Scientist: The target is an SH3b domain-containing protein from Streptomyces, with this sequence: MWAAVALPLLAGSAILTAAPSAGAATTGTAACTHPSWRDVDTGTGYLLNRDGSAPLRSGPNAECSTNITVFSGRLSYDCYVVNSAGNTWTHAQYDDTGTRGWIWDGNLNDGGAQTPC
The starting binder is a nanobody: QVQLVESGGGLVQAGGSLRLSCAASGFDVGRVHIHWYRQAPGKEREWVAAIFRGKSVPHYADSVKGRFTISRDNAKNTVYLQMNSLKPEDTAVYYCNVRYWSADLLLYMYWGQGTQVTVSS

Structure prediction before any mutation:
Amino acid sequence: MWAAVALPLLAGSAILTAAPSAGAATTGTAACTHPSWRDVDTGTGYLLNRDGSAPLRSGPNAECSTNITVFSGRLSYDCYVVNSAGNTWTHAQYDDTGTRGWIWDGNLNDGGAQTPC
Amino acid sequence: QVQLVESGGGLVQAGGSLRLSCAASGFDVGRVHIHWYRQAPGKEREWVAAIFRGKSVPHYADSVKGRFTISRDNAKNTVYLQMNSLKPEDTAVYYCNVRYWSADLLLYMYWGQGTQVTVSS
């Protein structure tokens, strides 16, 4: 079952987490987890698609509820985790509102925080 | 043309070791996210380990931490999975996977063909 796959991230007003978990264990609806986090990364970043949006979620999974939708403003990184599917998610603050949450690193222009939680 | 070729699988006794290789061509392994996944018969594919572009440390699934080590050799354009203290539960086809995102938001992802690892009790 071998194929190279190119999966476009949607450019537009909404970027769903496009981390489609290709090859990841999607054992039904994974429960949303809430890992510990620490403010230990000094990095900042923006959405890769500066004209789009992405959810800042309550946990590092696509099934987690959205705390706030982020747009072109700056994100201040805290740290990152790797979820059970093998995807990296950054804990960050959306500076325009001060809201914190988890964002999939594929949505970020620089790939997200460099420091693990 | 992008290609990933896994090798190094085989039959091994429990407690033994194997080293898997993933030889890449058509791209530079130092510029992508590198993963190992595995799939046992009748089970869903499971993430095992990764080296992420831009992250400082490799990462492992809990089931393999302390036993498996992912590494890469940029000069040989090859990724390795050193598997120690093997258990029958590690029996699976092991797949190399690479991915990266372009500036135009396209995800590029490639899978190898897999290599069978069988751990006898």
């Amino acid at each position: 079952m071998w194929a190279a796959v190119a999966l476009p991230l949607l450019a537009g007003s909404a970027i769903l987490t496009a981390a489609p978990s290709a090859g990841a264990a999607t054992t039904g609806t994974a429960a949303c987890t809430h890992p510990s986090w620490r403010d230990v990364d000094t990095g900042t970043g923006y959405l890769l698609n500066r004209d789009g949006s992405a959810p800042l979620r309550s946990g590092p999974n696509a099934e987690c509820s959205t705390n706030i939708t982020v747009f072109s403003g700056r994100l201040s990184y805290d740290c990152y985790v790797v979820n059970s599917a093998g995807n990296t998610w950054t804990h960050a603050q959306y500076d325009d509102t001060g809201t914190r949450g988890w964002i999939w690193d594929g949505n970020l222009n620089d790939g997200g925080a460099q420091t693990p939680c | 043309q992008v290609q990933l070729v896994e090798s190094g699988g085989g039959l091994v006794q429990a407690g033994g070791s194997l080293r898997l290789s993933c030889a890449a061509s058509g791209f530079d392994v130092g510029r992508v996210h590198i993963h190992w996944y595995r799939q046992a018969p009748g089970k869903e594919r499971e993430w095992v380990a990764a080296i992420f572009r831009g992250k400082s440390v490799p990462h492992y699934a809990d089931s393999v931490k302390g036993r498996f080590t992912i590494s890469r050799d940029n000069a040989k354009n090859t990724v390795y999975l050193q598997m120690n203290s093997l258990k029958p539960e590690d029996t699976a086809v092991y797949y190399c996977n690479v991915r990266y995102w372009s500036a135009d938001l396209l995800l590029y992802m490639y899978w190898g063909q897999g290599t069978q690892v069988t751990v006898s009790s």
Residues are numbered sequentially along each chain, not by an antibody scheme. Where does the binder sit?

Colleague: On a patch built from the target's strand residues Tyr80, Val82 and Gly86 to Thr88, plus Trp104, Asp105 and nearby loops. From the binder's CDR2, Phe52 covers Val82, Gly86 and Thr88, Lys55 pairs with Asp105, and His59 meets Tyr80. Trp101 and Leu105 in CDR3 reach Trp104 and Leu48, while framework Trp47 rests on Val82. All of this, structures and binding effects alike, is computed; nothing here is measured in the lab.

Scientist: The first trial makes four swaps. Phe52Tyr is in CDR2, where Phe52 lies against the target's Val82, Gly86 and Thr88. Leu106Gly, Leu107Thr and Tyr110Arg are in CDR3, where only Leu107 touches the target, grazing Pro8. If this variant were built, would it beat the starting design?

Colleague: Most likely, yes; it is predicted to bind better and becomes the reference. Tyr52 keeps all three contacts and adds a side-chain hydrogen bond to the backbone of Gly86. The new hydroxyl plausibly helps, but the four swaps come together, so none can claim the gain.

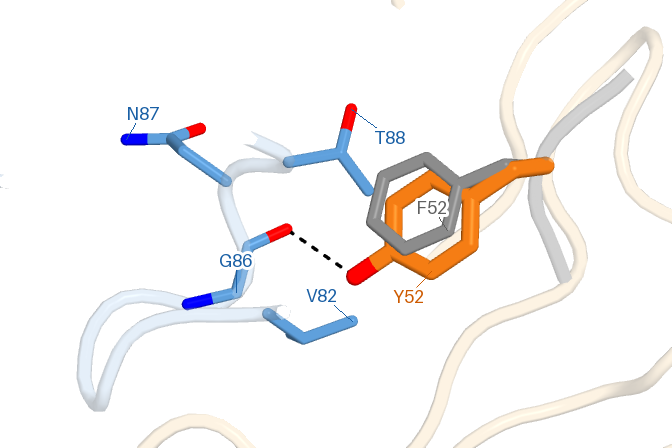
Close-up of Phe52Tyr, with the old side chain gray, the new one orange, and the target's Val82, Gly86, Asn87 and Thr88 blue. These views use one predicted model apiece and draw its polar contacts as dashes; some don't hold up in repeat predictions, and the text doesn't count them.

Scientist: Next is Gly54His, alone, in CDR2. Gly54 has no side chain to offer and only brushes the target's Gln114. I only have budget for variants that improve binding. Does this one qualify?

Colleague: It qualifies; predicted binding goes up, and the variant becomes the reference. His54 now covers the target's Asp110 and Gly111, and its backbone hydrogen-bonds to Gln114. The likely reason is simple: a side chain now fills space that glycine leaves empty.

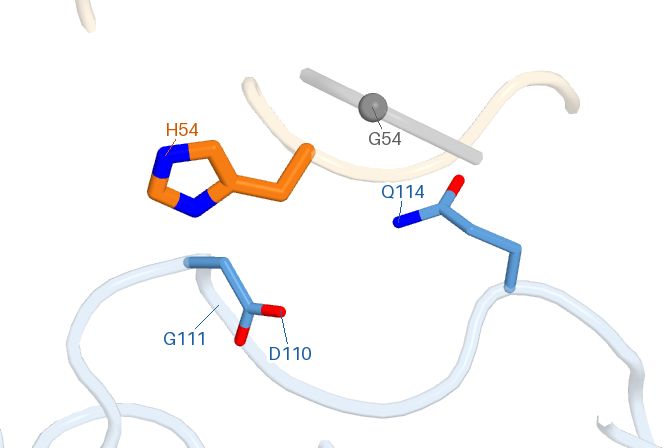
Close-up of Gly54His, with the target's Asp110, Gly111 and Gln114.

Scientist: Now Tyr52Phe and His54Gly in CDR2, with Arg99Gln and Met109Glu in CDR3. Tyr52 and His54 make the contacts you just described, Arg99 hydrogen-bonds to the target's Asn87, and Met109 touches nothing steadily. Which direction does binding move?

Colleague: Downward, and by a lot in the prediction, so the reference stays. Phe52 loses the hydrogen bond and the Gly86 contact, Gly54 is back to brushing Gln114, and Gln99 finds no steady partner. Glu109 merely skims Trp2. The lost contacts fit the drop, though the trial can't divide the blame.

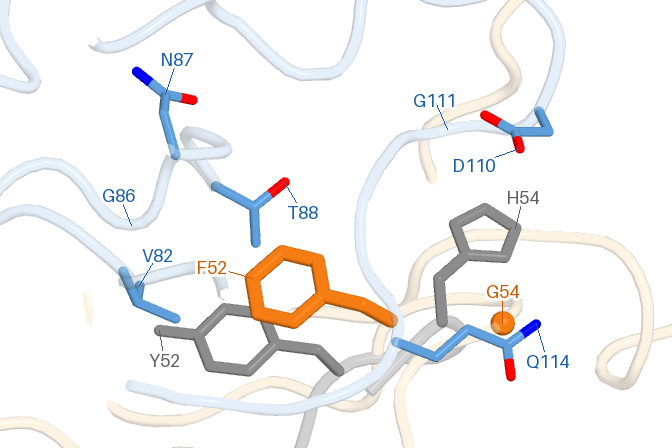
Close-up of Tyr52Phe and His54Gly, with the target's Val82, Gly86, Asn87, Thr88, Asp110, Gly111 and Gln114.

Scientist: Lys55Arg, Ser56Thr and Val57Thr change CDR2, and Ala103Gly changes CDR3. Lys55 lies on the target's Tyr80 and Thr88, forms a salt bridge with Asp105, and hydrogen-bonds to the backbone of Gly111 and Ala113. Ser56 and Val57 barely reach Gln114 and Tyr80; Ala103 sits on Leu48. Does the variant beat the reference?

Colleague: Probably not; it is predicted to fall far short. Arg55 keeps every listed contact and even adds a hydrogen bond to Thr88. However, Gly103 has only a light touch on Leu48, Tyr52 loses Gly86, and His54 loses Asp110. Which swap drives this is unclear.

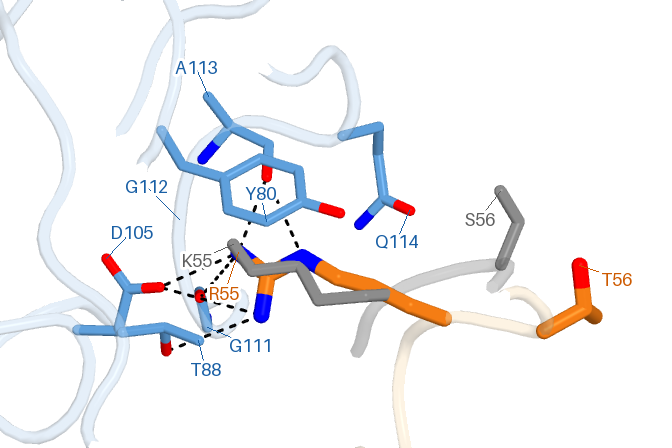
Close-up of Lys55Arg and Ser56Thr, the old binder laid onto the new pose, with the target's Tyr80, Thr88, Asp105, Gly111, Gly112, Ala113 and Gln114.

Scientist: Take position 55 by itself, then: Lys55Phe. That removes the lysine that bridges to the target's Asp105 and bonds to the loop at Gly111 and Ala113. Is it worth my budget?

Colleague: It isn't; predicted binding drops sharply, and the reference holds. The model finds no trustworthy placement for this variant, so no new contacts can be read. Phenylalanine carries no charge to answer Asp105, which probably matters.

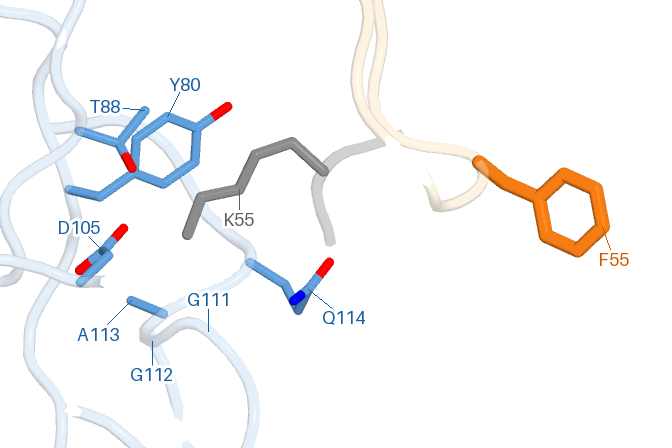
Close-up of Lys55Phe, the variant laid onto the earlier design's pose, with the target's Tyr80, Thr88, Asp105, Gly111, Gly112, Ala113 and Gln114.

Scientist: Ala103Ile is a single CDR3 swap. Ala103 rests on the target's Leu48. Which way does binding go?

Colleague: Nowhere; it is predicted to stay about flat, so the reference is unchanged. Ile103 touches Leu48 and also Asn49. The larger greasy side chain gains a neighbor, but apparently too little to matter.

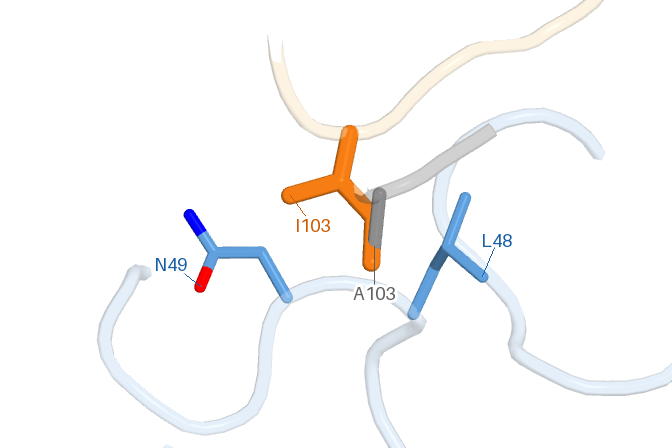
Close-up of Ala103Ile, with the target's Leu48 and Asn49.

Scientist: Trp101Tyr, also alone in CDR3. Trp101 covers the target's Trp104 and Gly106. Would the smaller aromatic beat the reference?

Colleague: Most likely, yes; the prediction is better binding, and this becomes the reference. Tyr101 still covers Trp104 and Gly106. Elsewhere, Phe27 now rests on the target's Trp2, and Ala103 reaches Asn49. Perhaps the smaller ring lets the binder settle more closely.

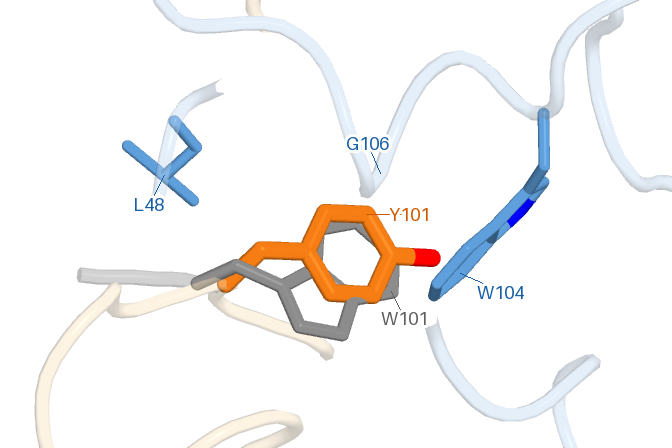
Close-up of Trp101Tyr, the old binder laid onto the new pose, with the target's Leu48, Trp104 and Gly106.

Scientist: Four swaps now: Gly26Asn and Phe27Leu in CDR1, His59Ser in CDR2, Met109Leu in CDR3. Gly26 grazes the target's Trp2 and Phe27 lies on it. His59 hydrogen-bonds to Tyr80 and covers Tyr80 and Val82. Met109 just touches Thr17 and Ala19. Does this earn a place in the budget?

Colleague: It doesn't; binding is predicted to go far down, and the reference stays. Ser59 keeps Val82 but loses Tyr80, and the other three new residues have no steady contact. Trp47 and Tyr52 also lose Val82, and Tyr52 loses Gly86. Serine is probably too small to replace histidine, but the swaps can't be separated.

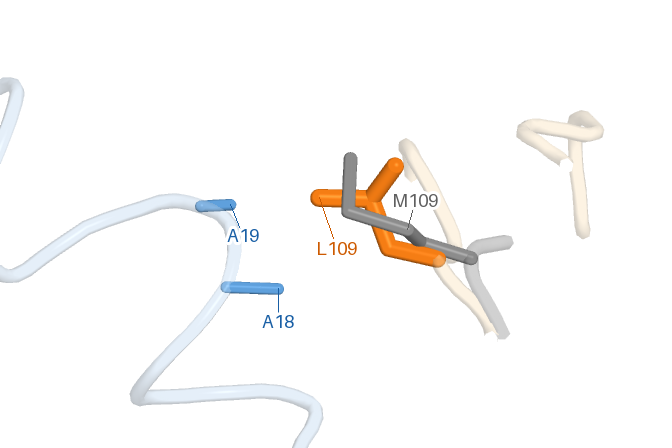
Close-up of Met109Leu, the old binder laid onto the new pose, with the target's Ala18 and Ala19.

Scientist: His59Leu tests that CDR2 position alone, replacing the histidine that bonds to the target's Tyr80 and lies on Val82. Which direction?

Colleague: Downward, far downward in the prediction; the reference stands. No reliable pose emerges, so the new contacts are unknown. Leucine has bulk but cannot hydrogen-bond through its side chain, a likely reason for the loss.

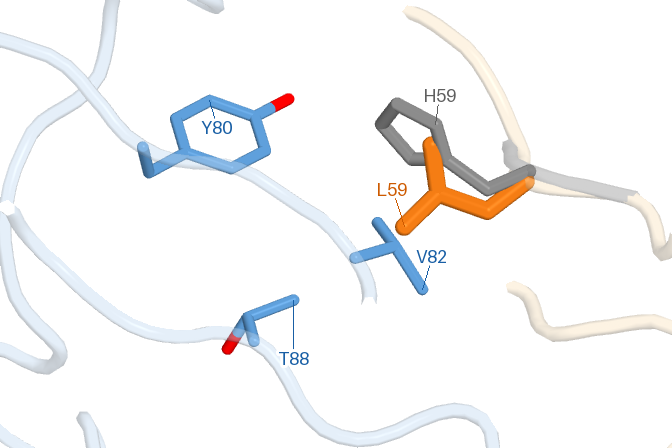
Close-up of His59Leu, the variant laid onto the earlier design's pose, with the target's Tyr80, Val82 and Thr88.

Scientist: Tyr52Asp, His54Asp and Lys55Tyr in CDR2, with Ser102Asp in CDR3. The first three replace the residues on Val82 and Gly86, on Asp110 and Gly111, and at Asp105. Ser102 only skims the target's Leu48. Would this beat the reference?

Colleague: Probably not; it is expected to fall far short, so nothing carries forward. The model cannot place it with confidence. The variant gains three negative charges and loses a positive one near the target's Asp105 and Asp110, so repulsion is a fair guess.

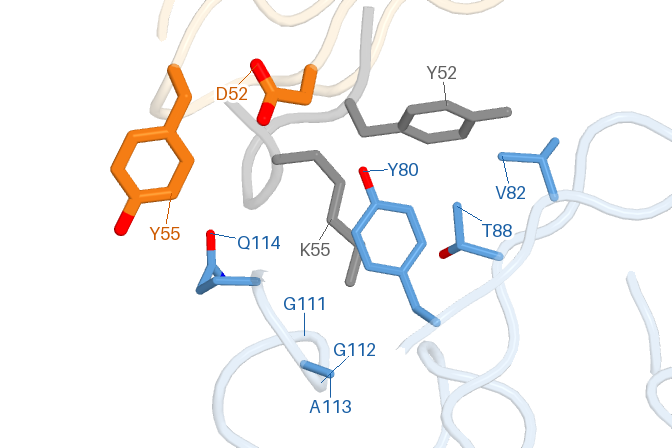
Close-up of Lys55Tyr and Tyr52Asp, the variant laid onto the earlier design's pose, with the target's Tyr80, Val82, Thr88, Gly111, Gly112, Ala113 and Gln114.

Scientist: Gly26Thr in CDR1, Tyr52Ile in CDR2, and Tyr101Trp and Tyr108Trp in CDR3. Gly26 grazes the target's Trp2 and Tyr108 lies on it; Tyr52 and Tyr101 hold their usual places on Val82, Gly86 and Thr88, and on Trp104 and Gly106. Does it qualify?

Colleague: It doesn't; predicted binding falls a long way, and the reference stays. Ile52 keeps only Thr88, Trp101 still covers Trp104 and Gly106, and Thr26 and Trp108 have no steady contact. Phe27 also leaves Trp2, and Ala103 leaves Asn49. Losing the aromatic ring and hydroxyl at 52 may contribute, but the swaps are tangled.

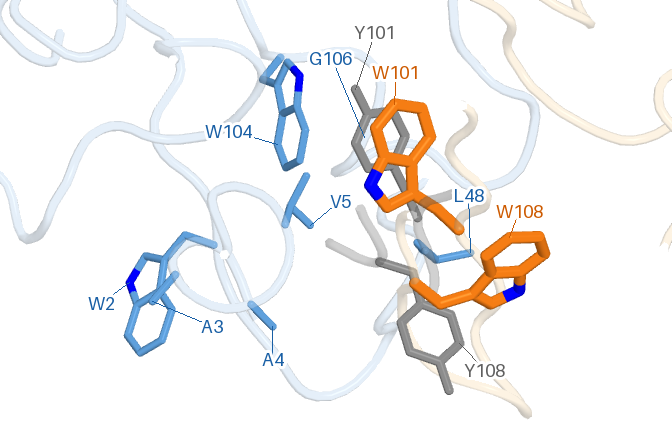
Close-up of Tyr101Trp and Tyr108Trp, with the target's Trp2, Ala3, Ala4, Val5, Leu48, Trp104 and Gly106.

Scientist: Then isolate 52 in CDR2 with Tyr52Asn. Tyr52 covers the target's Val82, Gly86 and Thr88 and bonds to the backbone of Gly86. Which way does binding move?

Colleague: Sharply downward, by the prediction, so the reference is kept. There is no dependable pose to read contacts from. Asparagine is polar but has no aromatic ring to cover that surface, which probably explains much of it.

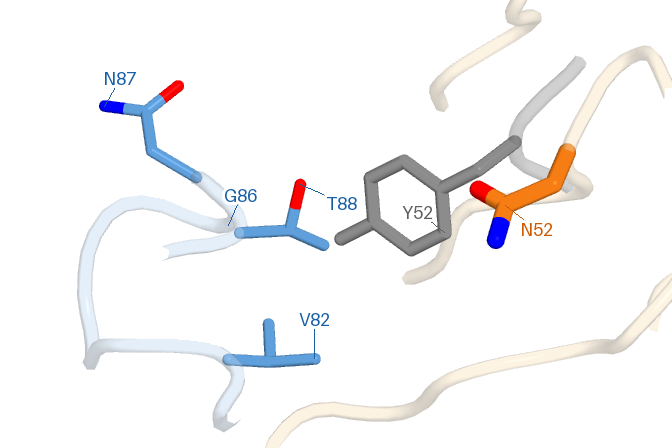
Close-up of Tyr52Asn, the variant laid onto the earlier design's pose, with the target's Val82, Gly86, Asn87 and Thr88.

Scientist: Here the changes look milder: Tyr52Phe and Ser56Pro in CDR2, Tyr101Phe and Ala103Ser in CDR3. Ser56 grazes the target's Gln114, Ala103 rests on Leu48 and Asn49, and the two tyrosines sit as before. Does this beat the reference?

Colleague: Probably not; it is predicted to be worse, though not drastically. Phe52 keeps its three neighbors but loses the Gly86 hydrogen bond. Pro56 gains Gln114, Phe101 keeps both partners, and Ser103 loses Asn49. Phe27 and Tyr108 leave Trp2, while Tyr37 and Glu44 pick up the target's Ala22 and Thr26. The missing hydroxyl at 52 may count, but no swap is isolated.

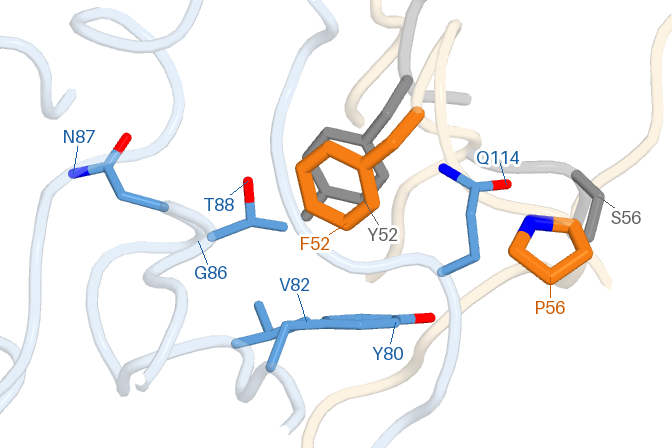
Close-up of Tyr52Phe and Ser56Pro, with the target's Tyr80, Val82, Gly86, Asn87, Thr88 and Gln114.

Scientist: Gly26Ala and Phe27Leu in CDR1, Tyr52Ala and His59Asn in CDR2. These replace residues at the target's Trp2, at Val82, Gly86 and Thr88, and at Tyr80. Should I spend on it?

Colleague: No; predicted binding goes far down, and the reference remains. The model settles on no credible pose. Two aromatic side chains, at 27 and 52, are cut back at once, a plausible cause, though the shares are unknown.

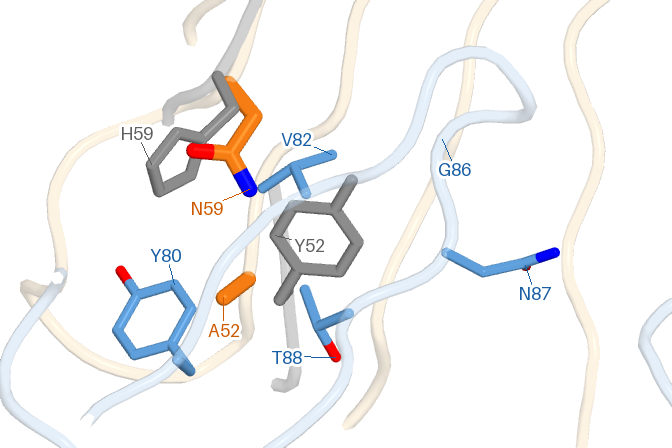
Close-up of Tyr52Ala and His59Asn, the variant laid onto the earlier design's pose, with the target's Tyr80, Val82, Gly86, Asn87 and Thr88.

Scientist: Lys55Arg again, but alone this time. The charge stays, facing the target's Asp105. Which direction?

Colleague: Downward, and far, in the prediction; lysine stays in the reference. Arg55 retains every lysine contact and adds a hydrogen bond to Thr88, so its own contacts don't explain the result. Elsewhere, Tyr52 loses Gly86, Phe27 loses Trp2 and Ala103 loses Asn49, while Trp111 gains Leu9. Positive charge alone evidently isn't enough for the model.

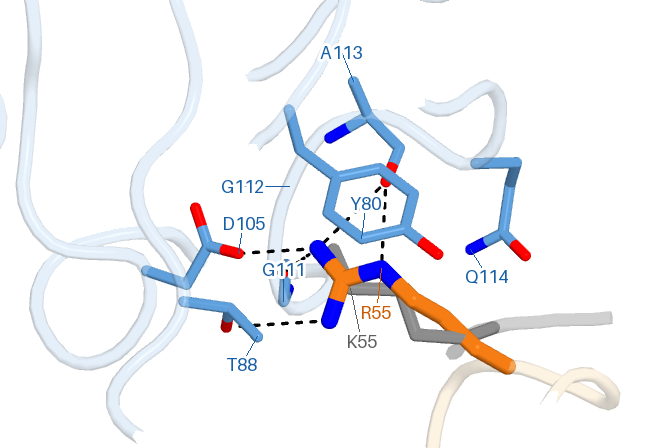
Close-up of Lys55Arg, with the target's Tyr80, Thr88, Asp105, Gly111, Gly112, Ala113 and Gln114.

Scientist: Gly26Val, a single CDR1 swap. Gly26 only grazes the target's Trp2. Would it beat the reference?

Colleague: Probably not; the two are predicted to be about even, so the reference stays. Val26 makes no steady contact, and Phe27 and Tyr108 both lose Trp2. That those losses cost so little suggests the Trp2 contacts carry limited weight.

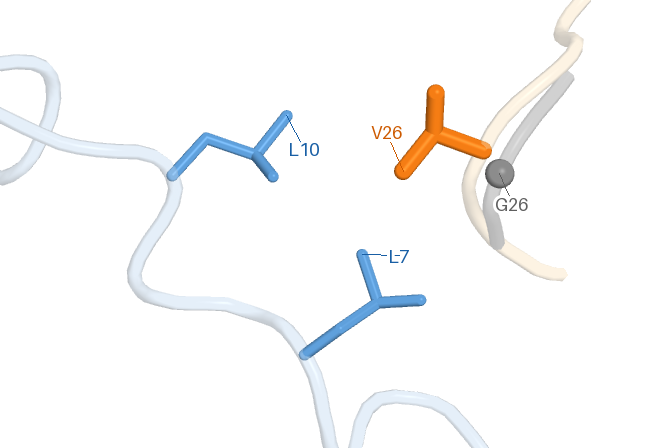
Close-up of Gly26Val, the old binder laid onto the new pose, with the target's Leu7 and Leu10.

Scientist: Val32Ile, also alone in CDR1. Val32 lies against the target's Trp2. Does the extra bulk qualify?

Colleague: It doesn't; predicted binding is about flat, and the reference is unchanged. Ile32 has no steady contact, and Phe27 loses Trp2 as well. The two side chains are alike in character, which fits a small effect.

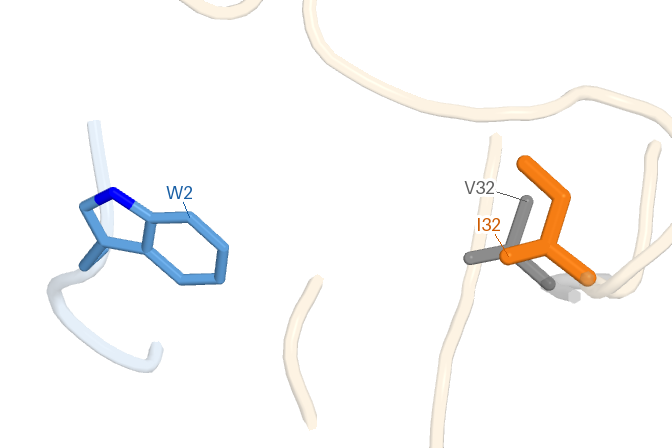
Close-up of Val32Ile, with the target's Trp2.

Scientist: Met109His, alone in CDR3. Met109 lightly touches the target's Thr17 and Ala19. Which way?

Colleague: Downward; it is predicted to bind worse, so methionine stays. His109 only skims Val5. Trading a greasy side chain for a more polar one may be unfavorable here, but such faint contacts explain little.

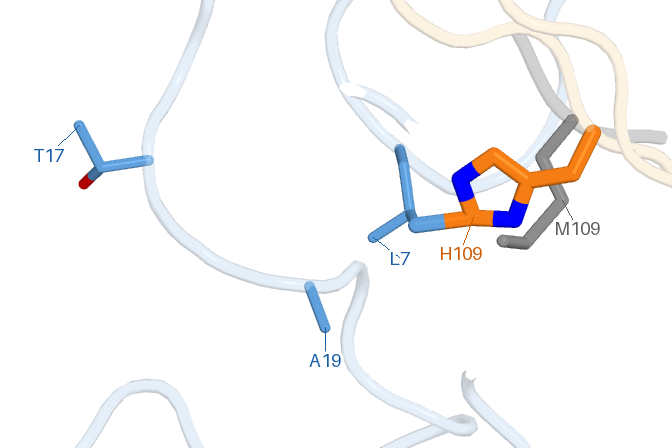
Close-up of Met109His, with the target's Leu7, Thr17 and Ala19.

Scientist: Tyr52Phe and His54Gly in CDR2, with Tyr108Asp and Arg110Tyr in CDR3. Tyr52 and His54 hold the target's Val82 to Thr88 stretch and its Asp110 to Gln114 loop, Tyr108 lies on Trp2, and Arg110 touches nothing steadily. Does this one beat the reference?

Colleague: Probably not; it is predicted to fall far short. Phe52 loses Gly86, Gly54 only brushes Gln114, and neither Asp108 nor Tyr110 has a steady contact. Ser56 gains a backbone-to-backbone hydrogen bond with Gln114, but Phe27 loses Trp2, Trp47 loses Ala85 and Ala103 loses Asn49. Lost side-chain cover at 52 and 54 is a likely factor, not an isolated one.

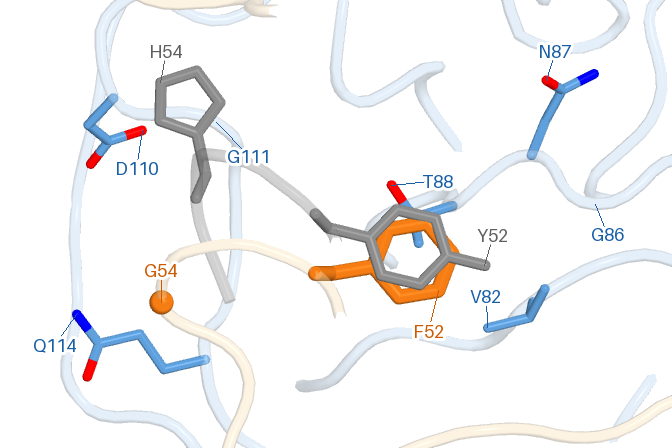
Close-up of Tyr52Phe and His54Gly, with the target's Val82, Gly86, Asn87, Thr88, Asp110, Gly111 and Gln114.

Scientist: So which design ends up best?

Colleague: The reference set by Trp101Tyr, which also carries Gly54His and the first four swaps. It is predicted to bind far better than the start, with a confident modelled interface: QVQLVESGGGLVQAGGSLRLSCAASGFDVGRVHIHWYRQAPGKEREWVAAIYRHKSVPHYADSVKGRFTISRDNAKNTVYLQMNSLKPEDTAVYYCNVRYYSADLGTYMRWGQGTQVTVSS

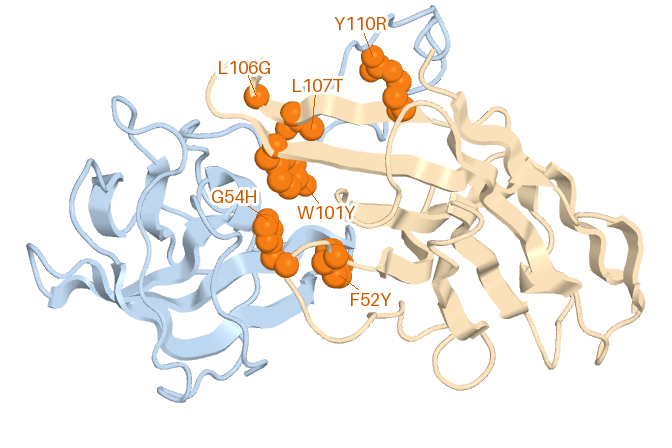
The whole final complex, target pale blue and binder pale orange, with the side chains that differ from the start as orange spheres.

Scientist: What does this target want from a binder?

Colleague: The predictions favor a CDR2 that carries most of the interface. At 52 they favor tyrosine, an aromatic ring with a hydroxyl, over Val82, Gly86 and Thr88. Asparagine fails there alone; phenylalanine, isoleucine, alanine and aspartate fail only in groups, so their own costs are less certain. At 55 they favor lysine specifically, since phenylalanine and even arginine fall far behind alone. At 59, histidine suits Tyr80 and Val82; leucine alone is far worse, and serine and asparagine appear only in losing groups. At 54, histidine beats glycine beside Asp110 and Gly111.

In CDR3, tyrosine at 101 beats tryptophan against Trp104. Position 103 accepts alanine or isoleucine near Leu48, and methionine at 109 is preferred to histidine. In CDR1, 26 and 32 tolerate small greasy changes, but they bring no gain.

What to avoid is stripping the side chains at 52, 54 or 59, or replacing Lys55. Adding acid near Asp105 and Asp110 also looks risky, though that is tested only in a group. And be wary of leaning on Trp2: the target's first residues resemble a secretion signal, which is normally cut off.